A nanobody against a DUF7689 domain-containing protein

The starting design is a 119-residue nanobody that sits with all three CDR loops and some framework residues against its target, a DUF7689 domain-containing protein from Planctomycetota.

Target sequence: MEADENFPRLTPENHRVTSPAMIDYNCIAWAAGDTERWWEPGVFWPIVSPPDEYGIGILETAFKSLGFEACNGEESDPGFEKIAIYGNNLFYTHAARQLPTGKWTSKLGKLEDIEHDTPDVVAGGIYGDSKTRVT

Starting binder: QLQLQESGPGLVKPSETLSLTCTVSGGSVIISGIISGWIRQPPGKGLEWIGHINSRGRTKYEPSLENRVTISVDTSKNQFSLKLSSVTAADTAVYYCARWDFGEPELHRGQGTLVTVSS

A model of the two together, with the target as the first chain:
Amino acid sequence: MEADENFPRLTPENHRVTSPAMIDYNCIAWAAGDTERWWEPGVFWPIVSPPDEYGIGILETAFKSLGFEACNGEESDPGFEKIAIYGNNLFYTHAARQLPTGKWTSKLGKLEDIEHDTPDVVAGGIYGDSKTRVT
Amino acid sequence: QLQLQESGPGLVKPSETLSLTCTVSGGSVIISGIISGWIRQPPGKGLEWIGHINSRGRTKYEPSLENRVTISVDTSKNQFSLKLSSVTAADTAVYYCARWDFGEPELHRGQGTLVTVSS
């Protein structure tokens, strides 16, 4: 895939497609290791959340409820899983999961699953910036 | 099939109000779990959200624009709108009406309309 306004940093060299487009799960579910449902506050979510609250903190708190803690850096730590949380000043947009290789995996909405070199590869467009790490 | 179409003037004078309307077809302007709003892309820069309104009428705006922005919905026309007051040349950008669906999550946006602020 090549860069466009939605994914301005995505290049053929910095990612590869790993799974076909599927609608059974979303990017939040994928990052949590779930391929069977959509994760959305008010529908399926690991914690009770106030209605209409979609800030980055709601997503961060959800992953913390699953046993993750705040962390820094993108380096792989043996025995730990890292999550990159994305958003803008208004709401969360995406989550990516770090693989044992140190590369990252993302579900791009209804599109394919990809493996990408760094969290920044999918940033800068519709997902905004990678804001937070949890492990 | 969901479609969003921007309409409004492409040229606005400094200090005046930029006013745009988004017409929604192929779906309701009001849906739980979905926000409707506006993004823009200034020349040579990335996309930035201006603000949004949700199915309950709650608005959230970019903090740097908050005192100049109003987003509203007209359910009878299946439309939502943007008003940005006191514009300057820095507000020149391509403006998109947009929907964000937190279930997917997914962005749906219109074709975009260039608005130039010029005296």

Numbering runs sequentially along each chain, with no antibody scheme. All structures and effects here are computed by a structure prediction model, and none is measured.

The binder's Ile35, Trp49, His52, Trp100 and Phe102 gather around target Phe91. In CDR2, Asn54, Arg56 and Lys60 meet the target's acidic Asp52 and Glu53. Along CDR3, Pro105 rests on target Cys27, while Glu104 and Glu106 form salt bridges with target Lys110. Each mutant is compared with the template, meaning the best design so far.

True or false: the mutant with N54V and W100Y is predicted to bind less tightly than the template?

Prediction: False; binding is roughly equal, and the template stays. Val54 rests against target Asp52 but cannot keep the asparagine's hydrogen bond. Tyr100, like tryptophan, lies on target Phe91 and Thr93, but trades Tyr127 for Ile126. The binder shifts, gaining framework contacts and losing some in CDR3, changes that may offset one another.

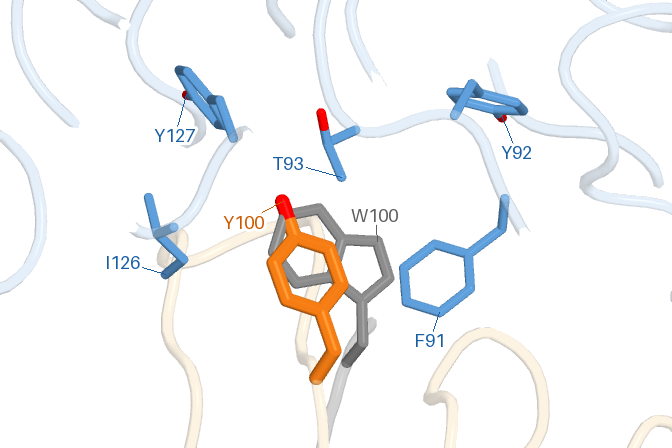
W100Y near target Phe91, Thr93, Ile126 and Tyr127, with the old side chain gray, the new one orange and target residues blue. Throughout, dashed lines are the polar contacts of just the one model drawn; only those that persist from model to model count as bonds in the text.

Is I35K predicted to strengthen or weaken binding?

Prediction: It weakens binding greatly and is dropped. Ile35 in CDR1 lies against target Phe91, whereas the lysine mutant cannot be placed on the target with any certainty. A charge is probably costly beside that aromatic ring, though there are no reliable new contacts to confirm this.

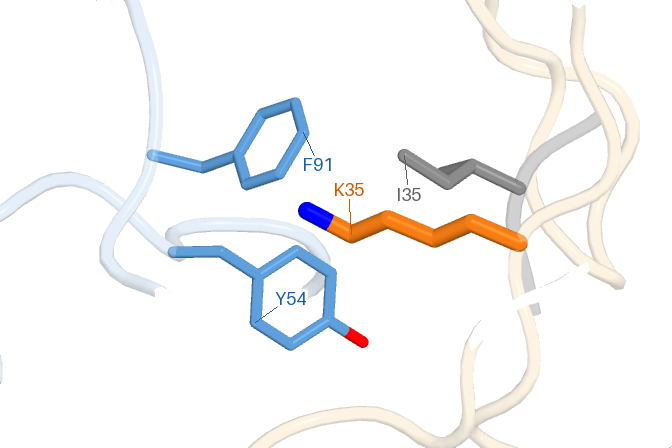
I35K with target Tyr54 and Phe91.

What does N54S do to the strength of the complex?

Prediction: It strengthens the complex, and this mutant becomes the template. Ser54 keeps the hydrogen bond to target Asp52 and also fits against that residue. Elsewhere, binder Ile35 reaches target Tyr54, and binder Arg58 hydrogen-bonds to the backbone of target Pro51. The shorter polar side chain may let CDR2 settle closer.

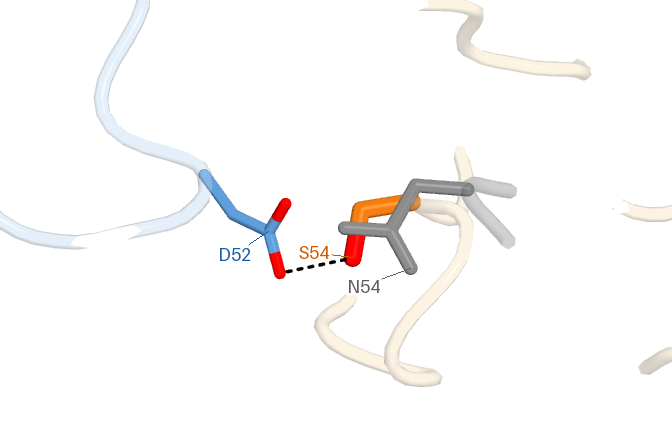
N54S beside target Asp52.

What happens to the interaction with W100F?

Prediction: Nothing notable; the interaction holds, and the template keeps Trp100. Phenylalanine still covers target Phe91 and Thr93 but falls short of Ile126 and Tyr127. Meanwhile binder Trp49 gains contacts with target Asn88, Asn89 and Leu90. A smaller aromatic ring appears sufficient, perhaps helped by these framework contacts.

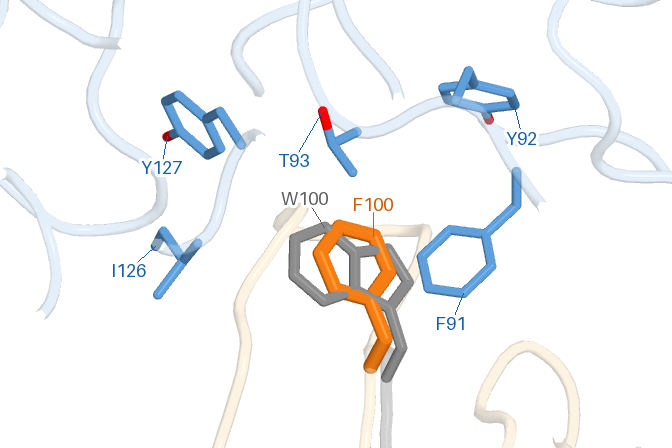
W100F among target Phe91, Thr93, Ile126 and Tyr127.

How would W100L change the binder's engagement with the target?

Prediction: It weakens engagement sharply, so Trp100 stays. Leucine touches only target Phe91, giving up Thr93, Ile126 and Tyr127. Since phenylalanine also loses the last two without harm, the likelier cause is the loss of a flat ring spanning Phe91 and Thr93.

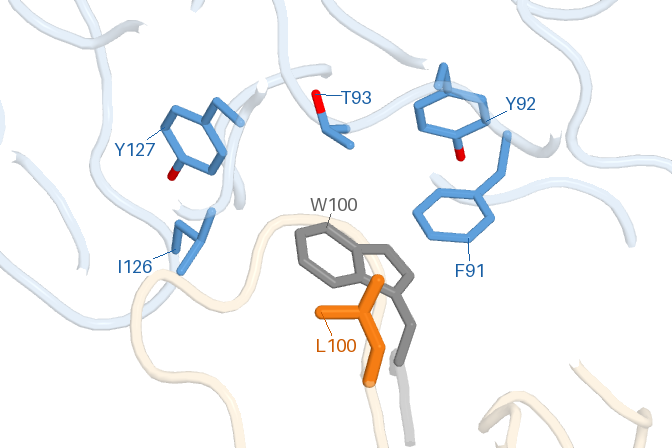
W100L among target Phe91, Thr93, Ile126 and Tyr127.

True or false: the K60T mutant is expected to bind less tightly than the template?

Prediction: False; the two are about level, and Lys60 is retained. Its salt bridge with target Glu53 disappears, and threonine only grazes target Leu90. Binder Trp49 again gains contacts along target Asn88 to Leu90. Either these compensate or the salt bridge contributes little.

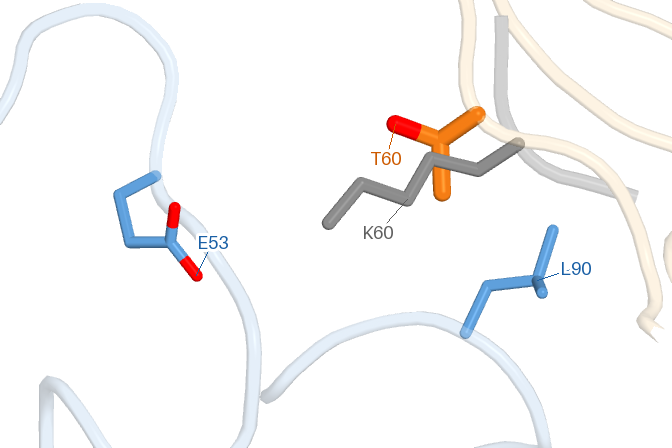
K60T with target Glu53 and Leu90.

Should F102L be expected to strengthen or weaken binding?

Prediction: It weakens binding and is not kept. Phe102 in CDR3 nestles among target Glu40, Tyr54, Phe91 and Tyr92, while leucine meets only the two tyrosines. A backbone hydrogen bond from binder Gly103 to target Glu40 appears, but this aromatic patch seems better served by a ring.

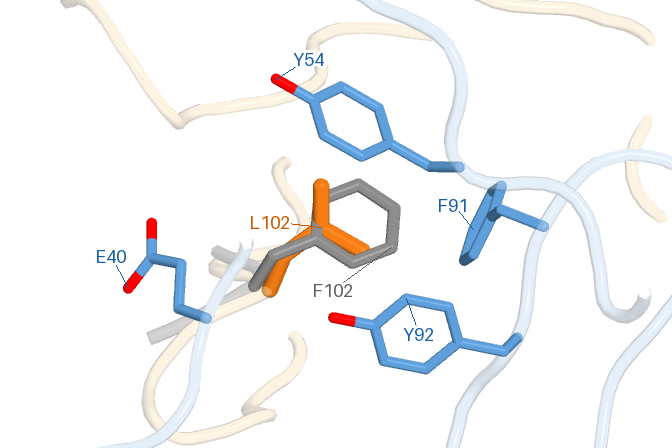
F102L among target Glu40, Tyr54, Phe91 and Tyr92.

What do S32R and E104L together do to the strength of the complex?

Prediction: Nothing notable, so the template is unchanged. Ser32 in CDR1 has no consistent contact, and arginine merely brushes target Glu40, Gly42 and Val43. Leu104 loses the glutamate's salt bridge with target Lys110 but still leans on that lysine and Trp38. The charge at 104 looks dispensable, although the paired substitutions could mask each other.

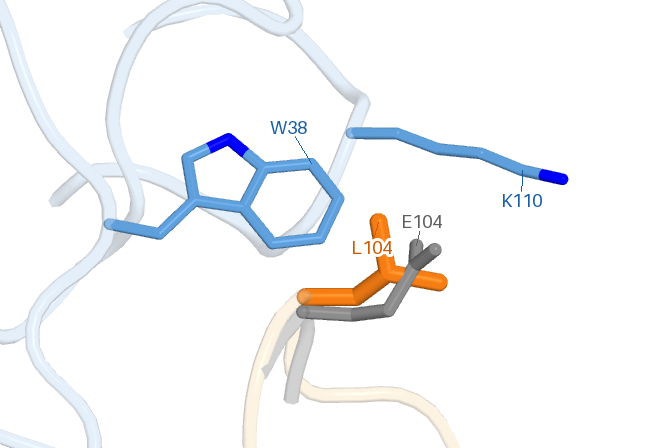
E104L with target Trp38 and Lys110.

What does P105V do to the interaction with the target?

Prediction: It tightens the interaction, and Val105 joins Ser54 in the template. Proline touches target Cys27 alone, whereas valine also reaches Asn26. Neighbouring binder Glu106 gains a hydrogen bond to the backbone of target Lys110, although binder Arg58 loses its bond to target Pro51 and binder Phe102 leaves target Glu40. Broader packing, or a loop freed from proline's constraint, may explain the gain.

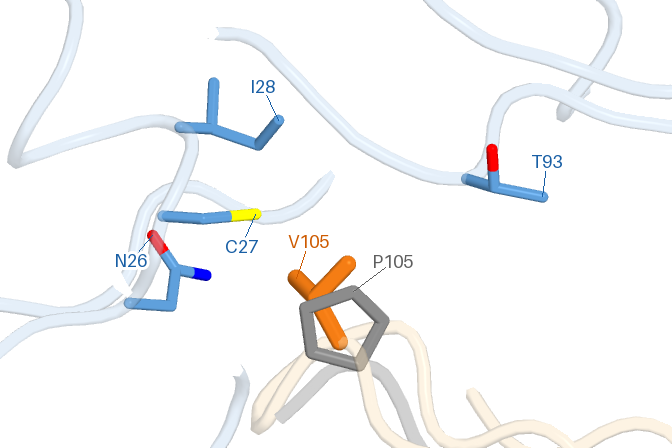
P105V near target Asn26, Cys27, Ile28 and Thr93.

How would F102Y alter engagement with the target?

Prediction: It weakens engagement and is set aside. Tyrosine stays against target Tyr54 and Tyr92 and adds a hydrogen bond to the latter's backbone, but loses Phe91. Nearby, binder Gly103 loses its bond to target Asn26, and binder Glu104 leaves target Trp38. Accommodating the hydroxyl may disturb the loop more than the new bond repays.

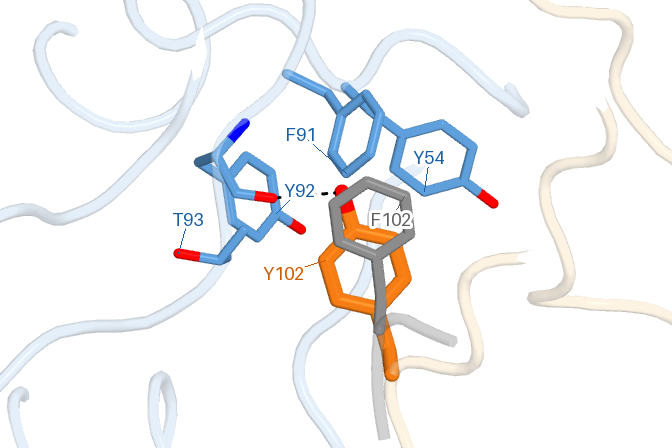
F102Y near target Tyr54, Phe91, Tyr92 and Thr93, with the old binder overlaid on the new pose.

True or false: the F102M mutant is modelled to bind less tightly than the template?

Prediction: True, it binds less tightly, and Phe102 remains. Methionine keeps target Tyr54 and Tyr92 and picks up Glu40, but it too misses Phe91. Leucine, tyrosine and methionine all share that loss, suggesting that contact with target Phe91 is part of what suits phenylalanine to this position.

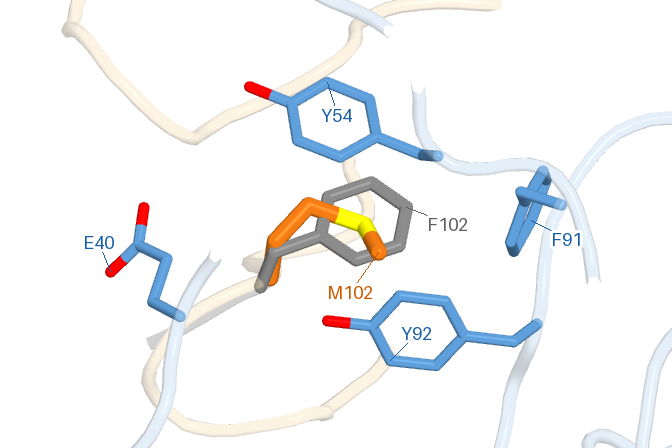
F102M among target Glu40, Tyr54, Phe91 and Tyr92.

Is the combination of W100R and E104L predicted to strengthen or weaken binding?

Prediction: It weakens binding severely, and the template stands. Arg100 keeps target Phe91 and Thr93 and bonds to the Thr93 backbone, but loses Tyr127. Leu104 keeps target Trp38 and loses Lys110. Replacing an aromatic ring with a charge in largely nonpolar surroundings is a plausible cause, though this mutant does not separate the two substitutions.

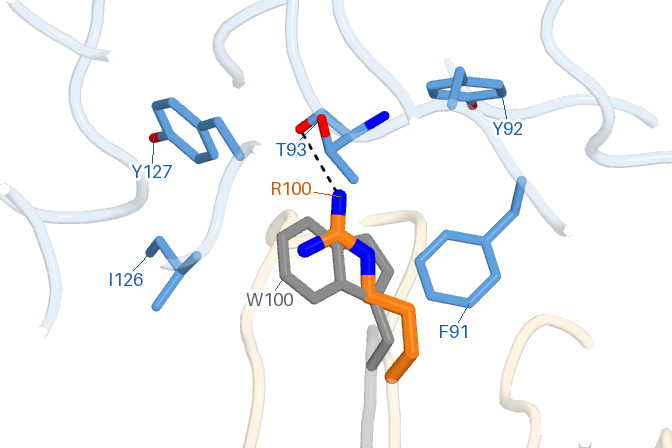
W100R near target Phe91, Thr93, Ile126 and Tyr127.

What effect does R56L have on the strength of the complex?

Prediction: None of note, and the template keeps Arg56. In this template the arginine lies against target Pro51 and Asp52 without its initial salt bridge. Leucine leaves Pro51 but stays on Asp52 and hydrogen-bonds to it through its own backbone, so a positive charge seems unnecessary here.

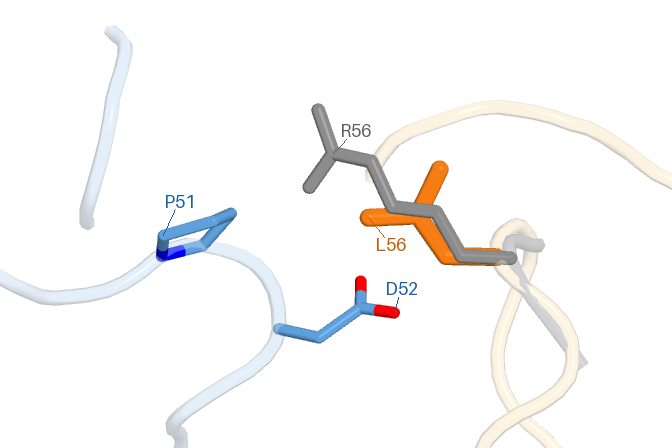
R56L beside target Pro51 and Asp52.

What do E104L and V105M do to the interaction?

Prediction: They tighten it, and both enter the template. Leu104 stays on target Trp38 and exchanges Lys110 for Ile23. Met105 keeps the valine's contacts with target Asn26 and Cys27 and extends to Ile28, Tyr92 and Thr93. The long, flexible side chain may fill space that valine leaves empty, but the gain can only be assigned to the pair.

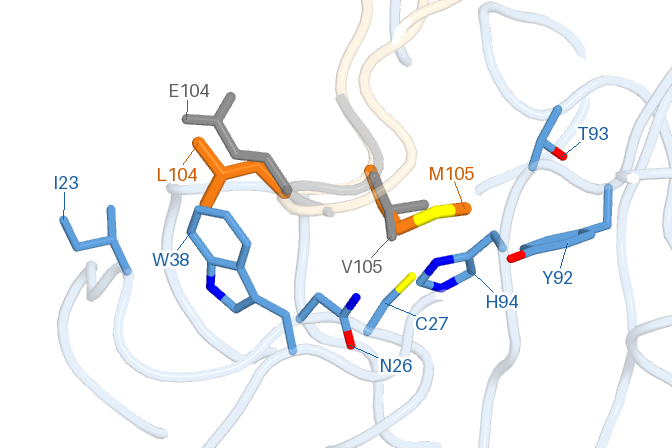
V105M and E104L with target Ile23, Asn26, Cys27, Trp38, Tyr92 and Thr93.

How would S54N with W100R change the binder's engagement?

Prediction: The pair weakens engagement and is not kept. Asn54 still touches target Asp52 but lacks the serine's hydrogen bond. Arg100 stays on target Phe91 and bonds to the Ile126 backbone, while losing Thr93 and Tyr127. Both may contribute, since one undoes a favorable substitution and the other removes an aromatic ring.

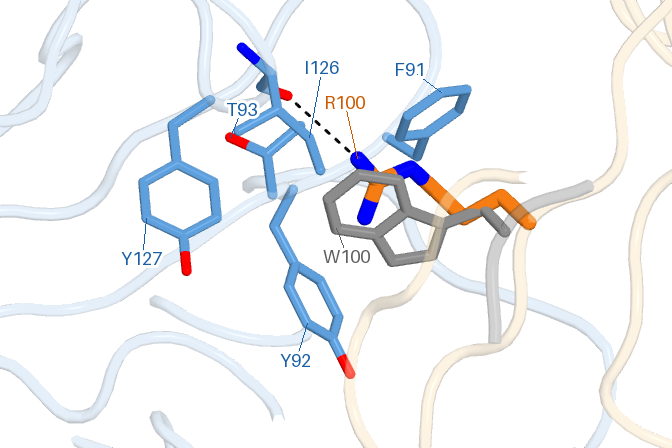
W100R with target Phe91, Tyr92, Thr93, Ile126 and Tyr127.

The best design overall carries N54S, E104L and P105M relative to the start. It is predicted to bind far better than the starting design, and its interface is modelled with confidence.

Final binder: QLQLQESGPGLVKPSETLSLTCTVSGGSVIISGIISGWIRQPPGKGLEWIGHISSRGRTKYEPSLENRVTISVDTSKNQFSLKLSSVTAADTAVYYCARWDFGLMELHRGQGTLVTVSS

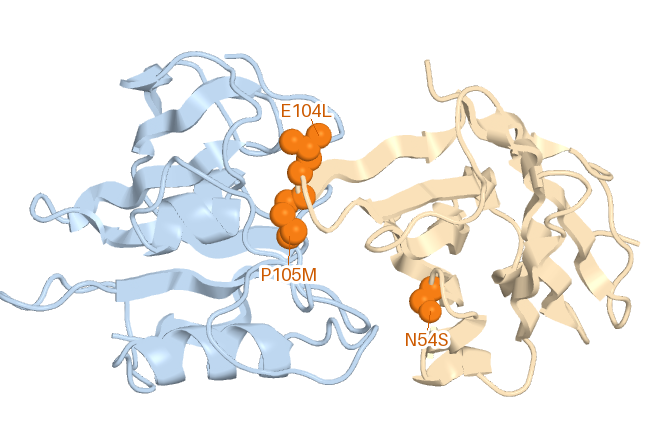
The whole final complex, with the target pale blue, the binder pale orange and the side chains that differ from the start as orange spheres.

What does this target want from a binder? The predictions favor a largely nonpolar cluster around target Phe91, with isoleucine at binder position 35, an aromatic ring at 100 and phenylalanine at 102. They also favor a small hydrogen-bonding serine at 54, facing target Asp52, and methionine at 105 paired with leucine at 104, covering the surface around target Cys27, Tyr92 and Trp38. The charges at binder positions 56, 60 and 104 each appear replaceable. The changes to avoid are lysine at 35, leucine or probably arginine at 100, and leucine, methionine or even tyrosine at 102.